Q: A phenylalanine on one of the target's strands lies against two loops of the starting nanobody. What are these proteins?

A: The target is a peptidase M28 domain-containing protein from a marine sediment metagenome, possibly just one domain of it.

Target: MTTKYILEGKTPKPVDNILEWGRWFETADRKVAYTKMWLDVNVSTVFLGLDHSFGRGTPILFETMIFGGKQDDYQERYHTWEEAEVGHKQACILSEGNFFEFLYTLLKVAFGPRAKKGD

Starting nanobody: EVQLLESGGGLVQAGDSLRLSCAASGRTSDVNIMGWFRQAPGKEREFVAAITRSGRRTYYADSVKGRFTISRDNAKNTVYLQMNSLKPEDTAIYYCAATVFGYSDEYGIKLYYDYWGQGTQVTVSS

Computed backbone of the complex, before any changes:
């Protein structure tokens, strides 16, 4: 059984009426967080509105995705808004590796073995 | 702001192939998902396909799975829809769409697009 949910503030509430759900969904702000990282990497965390456990356990209602970078395939899901906020920060931390790899590469080109030869 | 320009539409016969292109311009680095929608005369607009910025995730309507392929060229900021084995029921105006805020769930990916192109006509004759 698929359970539909809306948000009242940050709290998911089940809704049985498909028309009520649809009307809410058309206008709702489902964003938990959105962060633009360096190197065109974006981290997006949203309320799903549909229980992705499909009624078999604690509802899964939130999702983080990373767009761009090495973690572009990243997808993590959560039960609560608060878990989603924590998960969003963790995804941002994970994606910081793209910047550190870029910086390492830049520093290696600038200050690597070739640069030391000039000393 | 993002501007989208579709091309590649035309008149073809059933069974033919056609490739649509959508060139994006403006603040394209903010675009996370691009997709295609279509609208036949007298019908509501329907989702066709979508692709993430990296191209690693793609989504298709059941009616086009196995026949249509969405792809992208990030160097040109262009998304393509390769349409094979075209049928008369594929006749429609095809619209390119793009969104900054990415919904990965099936319902969200069908509804929440911030930018739309003007459309390109595809006509498939018997």
């Amino acid at each position: 059984m698929t359970t539909k949910y809306i948000l009242e503030g940050k709290t998911p509430k089940p809704v049985d009426n498909i028309l009520e759900w649809g009307r809410w969904f058309e206008t709702a702000d489902r964003k938990v967080a959105y962060t633009k990282m360096w190197l065109d990497v974006n981290v997006s965390t949203v309320f799903l509105g549909l229980d992705h456990s499909f009624g078999r356990g604690t509802p899964i209602l939130f999702e983080t995705m990373i767009f761009g970078g090495k973690q572009d395939d990243y997808q993590e899901r959560y039960h609560t808004w608060e878990e989603a906020e924590v998960g969003h920060k963790q995804a941002c931390i994970l994606s910081e590796g793209n910047f550190f790899e870029f910086l390492y590469t830049l520093l290696k080109v600038a200050f690597g073995p070739r640069a030391k030869k000039g000393d | 702001e993002v501007q989208l320009l579709e091309s590649g539409g035309g008149l073809v016969q059933a069974g033919d192939s056609l490739r649509l292109s959508c060139a994006a311009s403006g603040r394209t680095s903010d675009v996370n998902i691009m997709g295609w929608f279509r609208q036949a005369p007298g019908k509501e607009r329907e989702f066709v396909a979508a692709i993430t910025r990296s191209g690693r995730r793609t989504y298709y309507a059941d009616s086009v799975k196995g026949r249509f392929t969405i792809s992208r060229d990030n160097a040109k900021n262009t998304v393509y829809l390769q349409m094979n084995s075209l049928k008369p029921e594929d006749t429609a105006i095809y619209y390119c769409a793009a969104t900054v805020f990415g919904y990965s769930d099936e319902y969200g990916i069908k509804l929440y697009y911030d930018y739309w192109g003007q459309g390109t006509q595809v006509t498939v004759s018997s």

That phenylalanine is Phe67, numbering each chain sequentially. Structures and effects on binding are all computed, inferred from predicted interfaces rather than measured. Each round alters the parent sequence, the best design so far.

Q: What happens with p.Ser54Asp and p.Arg57Thr in the nanobody's CDR2?

A: Predicted affinity falls sharply. Ser54 hydrogen-bonds to target Asp72 and Arg57 to the Asp73 backbone, but the variant has no reliable placement. Adding negative charge and removing positive charge beside two aspartates probably causes repulsion.

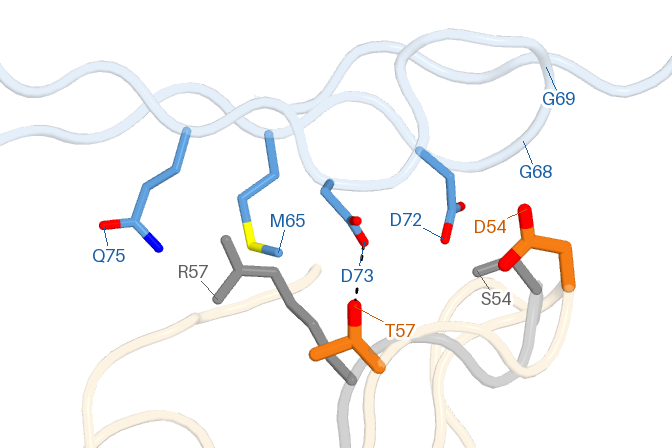
Swaps p.Ser54Asp and p.Arg57Thr near target Asp72 and Asp73, with old side chains gray, new ones orange and target residues blue. The close-ups each come from a single predicted structure, whose polar contacts are dashed; the text goes by what most predictions agree on, which may be fewer bonds.

Q: And p.Tyr103Ser with p.Gly108Phe, in CDR3?

A: A predicted gain, making this the parent sequence. Phe108 takes over Tyr103's packing against target Arg30 and Val46, where glycine offered almost nothing, and Ser103 hydrogen-bonds to Glu63. The swaps look complementary: a ring still covers the patch, and a polar contact is added.

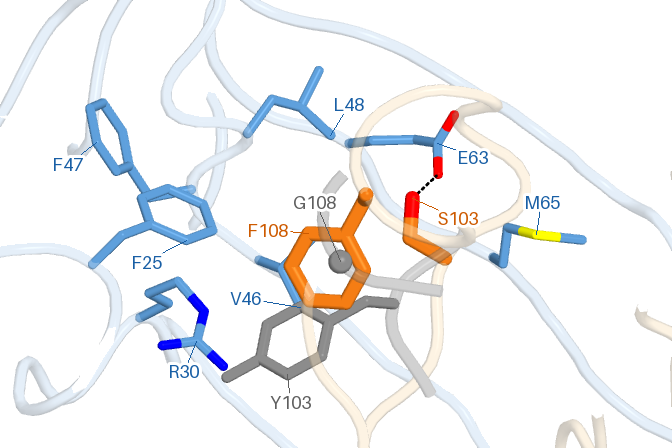
Swaps p.Tyr103Ser and p.Gly108Phe with target Arg30, Val46 and Glu63.

Q: How do p.Arg57Met and p.Ser104Lys fare?

A: They are expected to hurt. Methionine loses Arg57's salt bridge to target Asp73, though binder Arg56 picks one up. Lys104 reaches the Asp73 backbone but gives up serine's side-chain hydrogen bonds to Glu63 and Gln75. Either loss could matter.

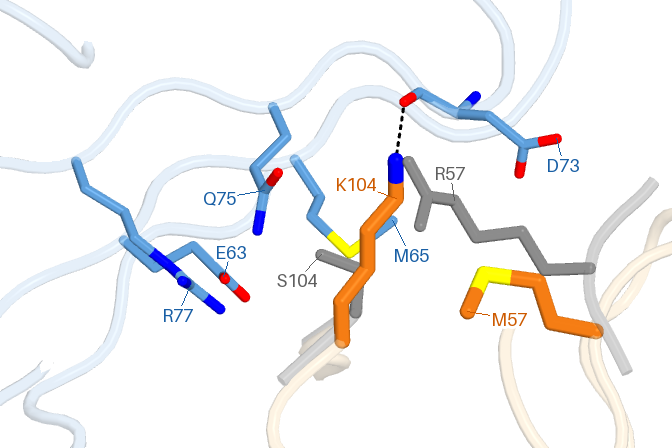
Swaps p.Arg57Met and p.Ser104Lys with target Glu63, Asp73 and Gln75.

Q: What about p.Phe101Leu and p.Tyr112Gly?

A: The design ranks higher and becomes the parent sequence. Leu101 keeps phenylalanine's contacts with target Lys31, Tyr34 and Val46, losing Ala33. Gly112 abandons tyrosine's packing on Phe25, Glu26 and Arg30, while binder Leu111 gains a backbone hydrogen bond to Arg30. Less bulk may let the loop settle differently.

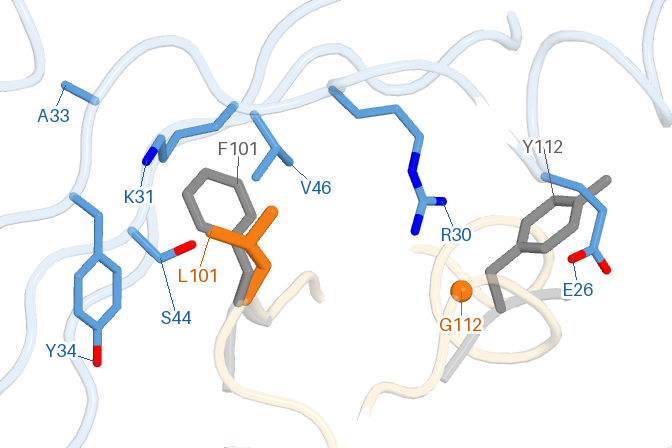
Swaps p.Phe101Leu and p.Tyr112Gly with target Glu26, Arg30, Tyr34 and Val46.

Q: Next, p.Asp30Gly in CDR1 with p.Ser103Ala?

A: This is expected to be a weaker binder. Gly30 trades a salt bridge with target Lys36 for a backbone hydrogen bond to Tyr34, and Ala103 lacks the hydroxyl that binds Glu63. A new bridge from binder Arg53 to Asp40 apparently cannot compensate.

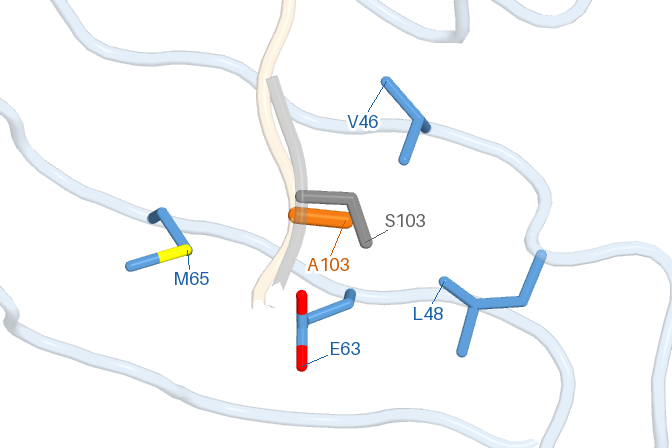
Swap p.Ser103Ala with target Val46, Leu48, Glu63 and Met65.

Q: What do p.Arg53Tyr and p.Leu101Tyr do?

A: They bring a large predicted loss. Tyr53 rests against target Phe67 and Gly68 but loses arginine's hydrogen bonds to the Asp40 and Phe67 backbones, and nearby contacts go too. Tyr101 touches the same residues as leucine, so suspicion falls mainly on position 53.

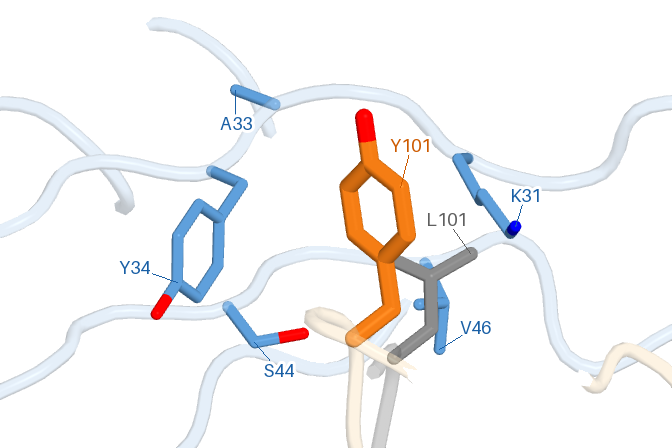
Swap p.Leu101Tyr with target Lys31, Tyr34 and Val46.

Q: And p.Leu101Phe with p.Ser103Ile?

A: The design ranks far lower, with no dependable binding arrangement. Phe101 was accommodated earlier, making Ile103 the likelier problem: it puts a branched hydrophobic group where serine bonds to target Glu63.

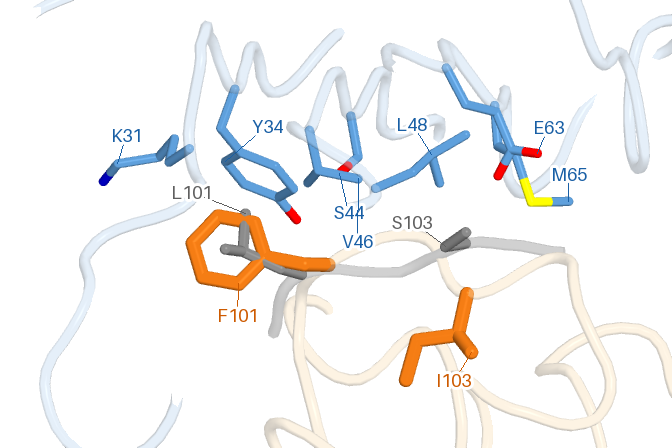
Swaps p.Leu101Phe and p.Ser103Ile with target Tyr34, Val46 and Glu63.

Q: How about p.Ser103Gly and p.Tyr107Asn?

A: Predicted affinity falls. Asn107 still touches target Leu50, as tyrosine does, but Gly103 loses the Glu63 hydrogen bond, and binder Val100 leaves Tyr34. Every replacement of Ser103 so far accompanies a loss, suggesting its hydroxyl matters, though none comes alone.

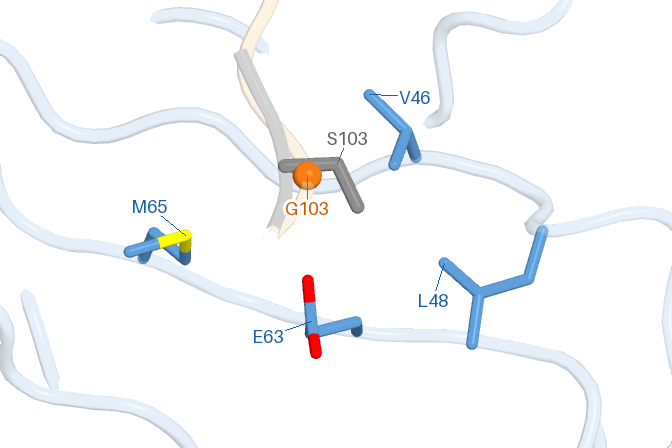
Swap p.Ser103Gly with target Glu63 and Met65.

Q: What comes of p.Glu106Leu and p.Lys110Arg?

A: They are expected to help, and both join the parent sequence. Neither CDR3 position touches the target consistently, before or after. Binder Ile33 gains packing on Phe67, but the contacts offer no clear explanation.

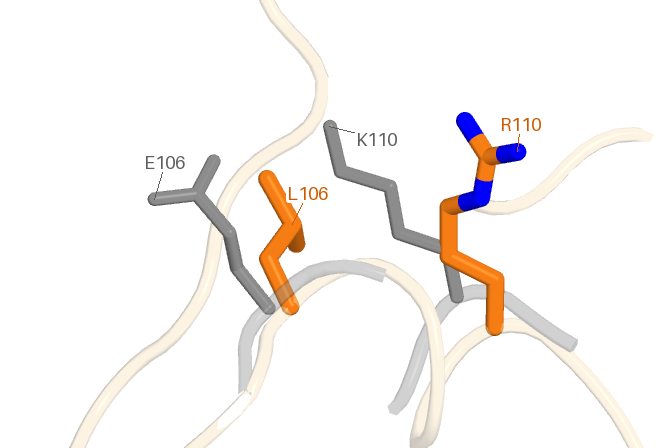
Swaps p.Glu106Leu and p.Lys110Arg, with no target residue close enough to draw.

Q: And p.Leu101Ile with p.Tyr107Val?

A: A steep predicted loss. Ile101 keeps target Lys31 and Val46 but loses Tyr34, while Val107 retains Leu50 and adds Trp21. Binder Leu111 also leaves Glu26. Side chains that branch close to the backbone may fit this loop poorly at these positions.

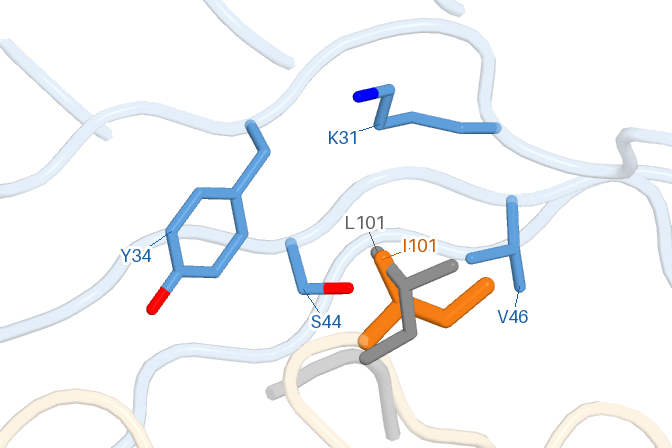
Swap p.Leu101Ile with target Lys31, Tyr34 and Val46.

Q: What if p.Leu101Ile comes with p.Tyr107Ala instead?

A: It ranks lower than the parent sequence, though less severely. Both positions keep their target partners, including Tyr34, but binder Phe108 loses its backbone hydrogen bond to Arg30. With Ile101 common to both rounds, alanine seems to suit position 107 better than valine.

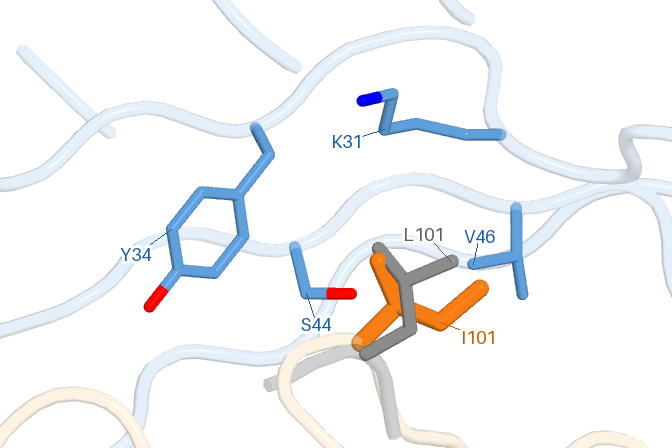
Swap p.Leu101Ile with target Lys31, Tyr34, Ser44 and Val46.

Q: What about p.Ile33Phe in CDR1 with p.Arg53Lys?

A: Expect a much weaker binder. Phe33 lies against target Phe67, as isoleucine does. Lys53 keeps the Asp40 backbone bond and adds a salt bridge, but loses the Phe67 backbone bond. Arginine's broad tip may be needed to span both, although the bulkier Phe33 could also contribute.

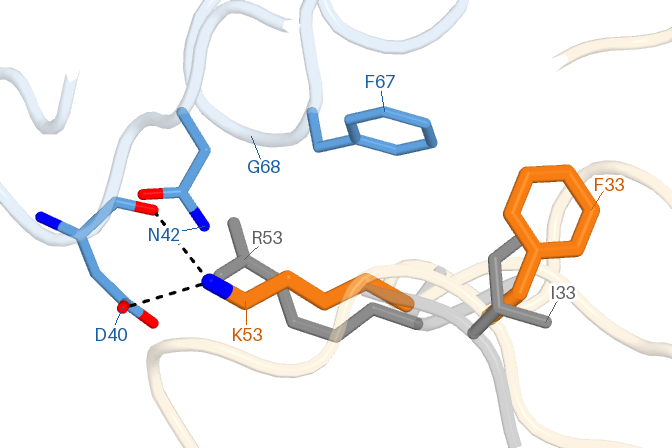
Swaps p.Ile33Phe and p.Arg53Lys with target Asp40 and Phe67.

Q: And p.Tyr107Ala with p.Leu111Val?

A: Predicted affinity rises, and both are carried forward. Ala107 still meets target Leu50. Val111 preserves leucine's packing on Phe25 and Glu26 and its backbone bond to Arg30. Such similar contacts hardly explain the gain, but the tyrosine ring looks dispensable, which points to Ile101 as the earlier liability.

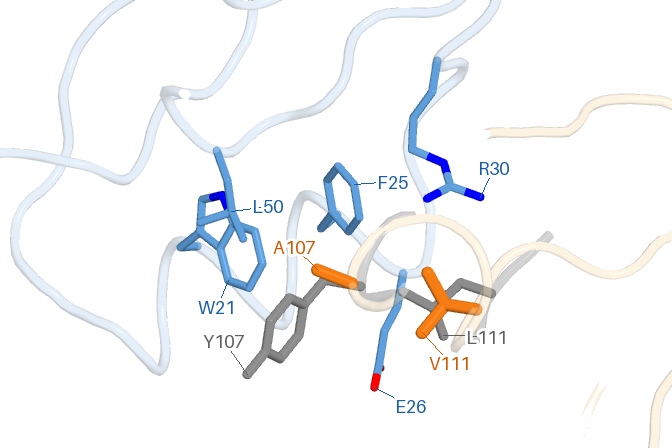
Swaps p.Tyr107Ala and p.Leu111Val with target Phe25, Glu26, Arg30 and Leu50.

Q: How do p.Gly102Ile and p.Asp105Gly turn out?

A: They are expected to hurt badly, leaving no trustworthy model of the complex. In the parent sequence, Gly102's backbone hydrogen-bonds to target Ser44, and Asp105 bonds to His52. Isoleucine may crowd that close backbone approach, while Gly105 has no side chain to offer the histidine.

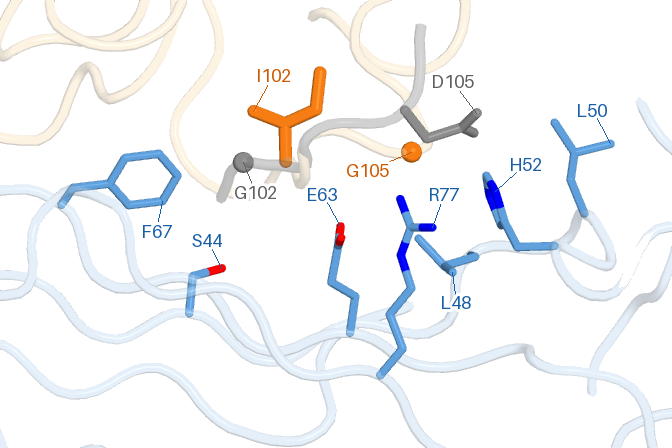
Swaps p.Gly102Ile and p.Asp105Gly with target Ser44 and His52.

Q: And p.Arg56Met with p.Ser104Phe?

A: Predicted affinity falls a long way. Met56 only grazes target Asp72, losing arginine's salt bridge and backbone hydrogen bond there. Phe104 keeps its backbone bond to Glu63 but cannot reproduce serine's side-chain bonds to Glu63, Gln75 and Arg77. Both swaps put hydrophobic groups against polar partners, a plausible cause.

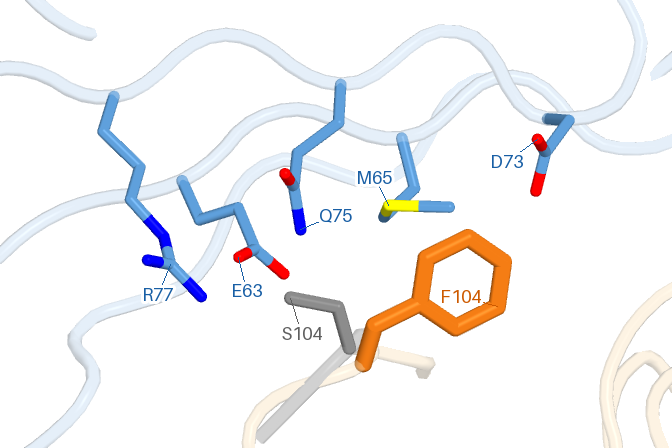
Swap p.Ser104Phe with target Glu63, Gln75 and Arg77.

Q: Which design is best overall?

A: The one from the round pairing p.Tyr107Ala with p.Leu111Val. It also carries p.Phe101Leu, p.Tyr103Ser, p.Glu106Leu, p.Gly108Phe, p.Lys110Arg and p.Tyr112Gly, all in CDR3. It ranks far above the start, with a confidently predicted interface.

Final nanobody: EVQLLESGGGLVQAGDSLRLSCAASGRTSDVNIMGWFRQAPGKEREFVAAITRSGRRTYYADSVKGRFTISRDNAKNTVYLQMNSLKPEDTAIYYCAATVLGSSDLAFIRVGYDYWGQGTQVTVSS

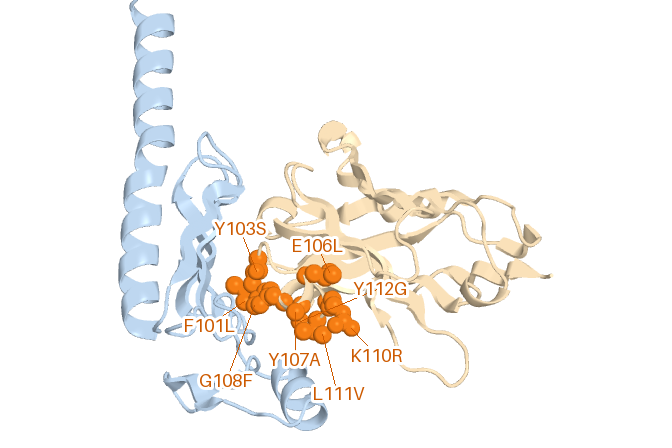
The final complex, target pale blue and binder pale orange, with side chains that differ from the start as orange spheres.

Q: What does this target want from a binder?

A: Because swaps come in pairs, individual preferences are inferences. In CDR1 and CDR2, the predictions favor Asp30 against target Lys36, Ile33 on Phe67, Arg53 spanning the Asp40 and Phe67 backbones, and Ser54, Arg56 and Arg57 facing Asp72 and Asp73.

In CDR3, they favor small residues along the target's strands: Gly102 at Ser44, and serines 103 and 104 around Glu63, followed by Asp105 at His52. Hydrophobic packing comes from Leu101 on Tyr34 and Val46, Phe108 on Phe25, Arg30 and Val46, and Val111 on Phe25 and Glu26. Positions 107 and 112 can stay small.

They disfavor added negative charge near the target's aspartate pair, replacing the CDR2 arginines, isoleucine at 101, and bulky replacements at 102 through 104 once Phe108 is in place.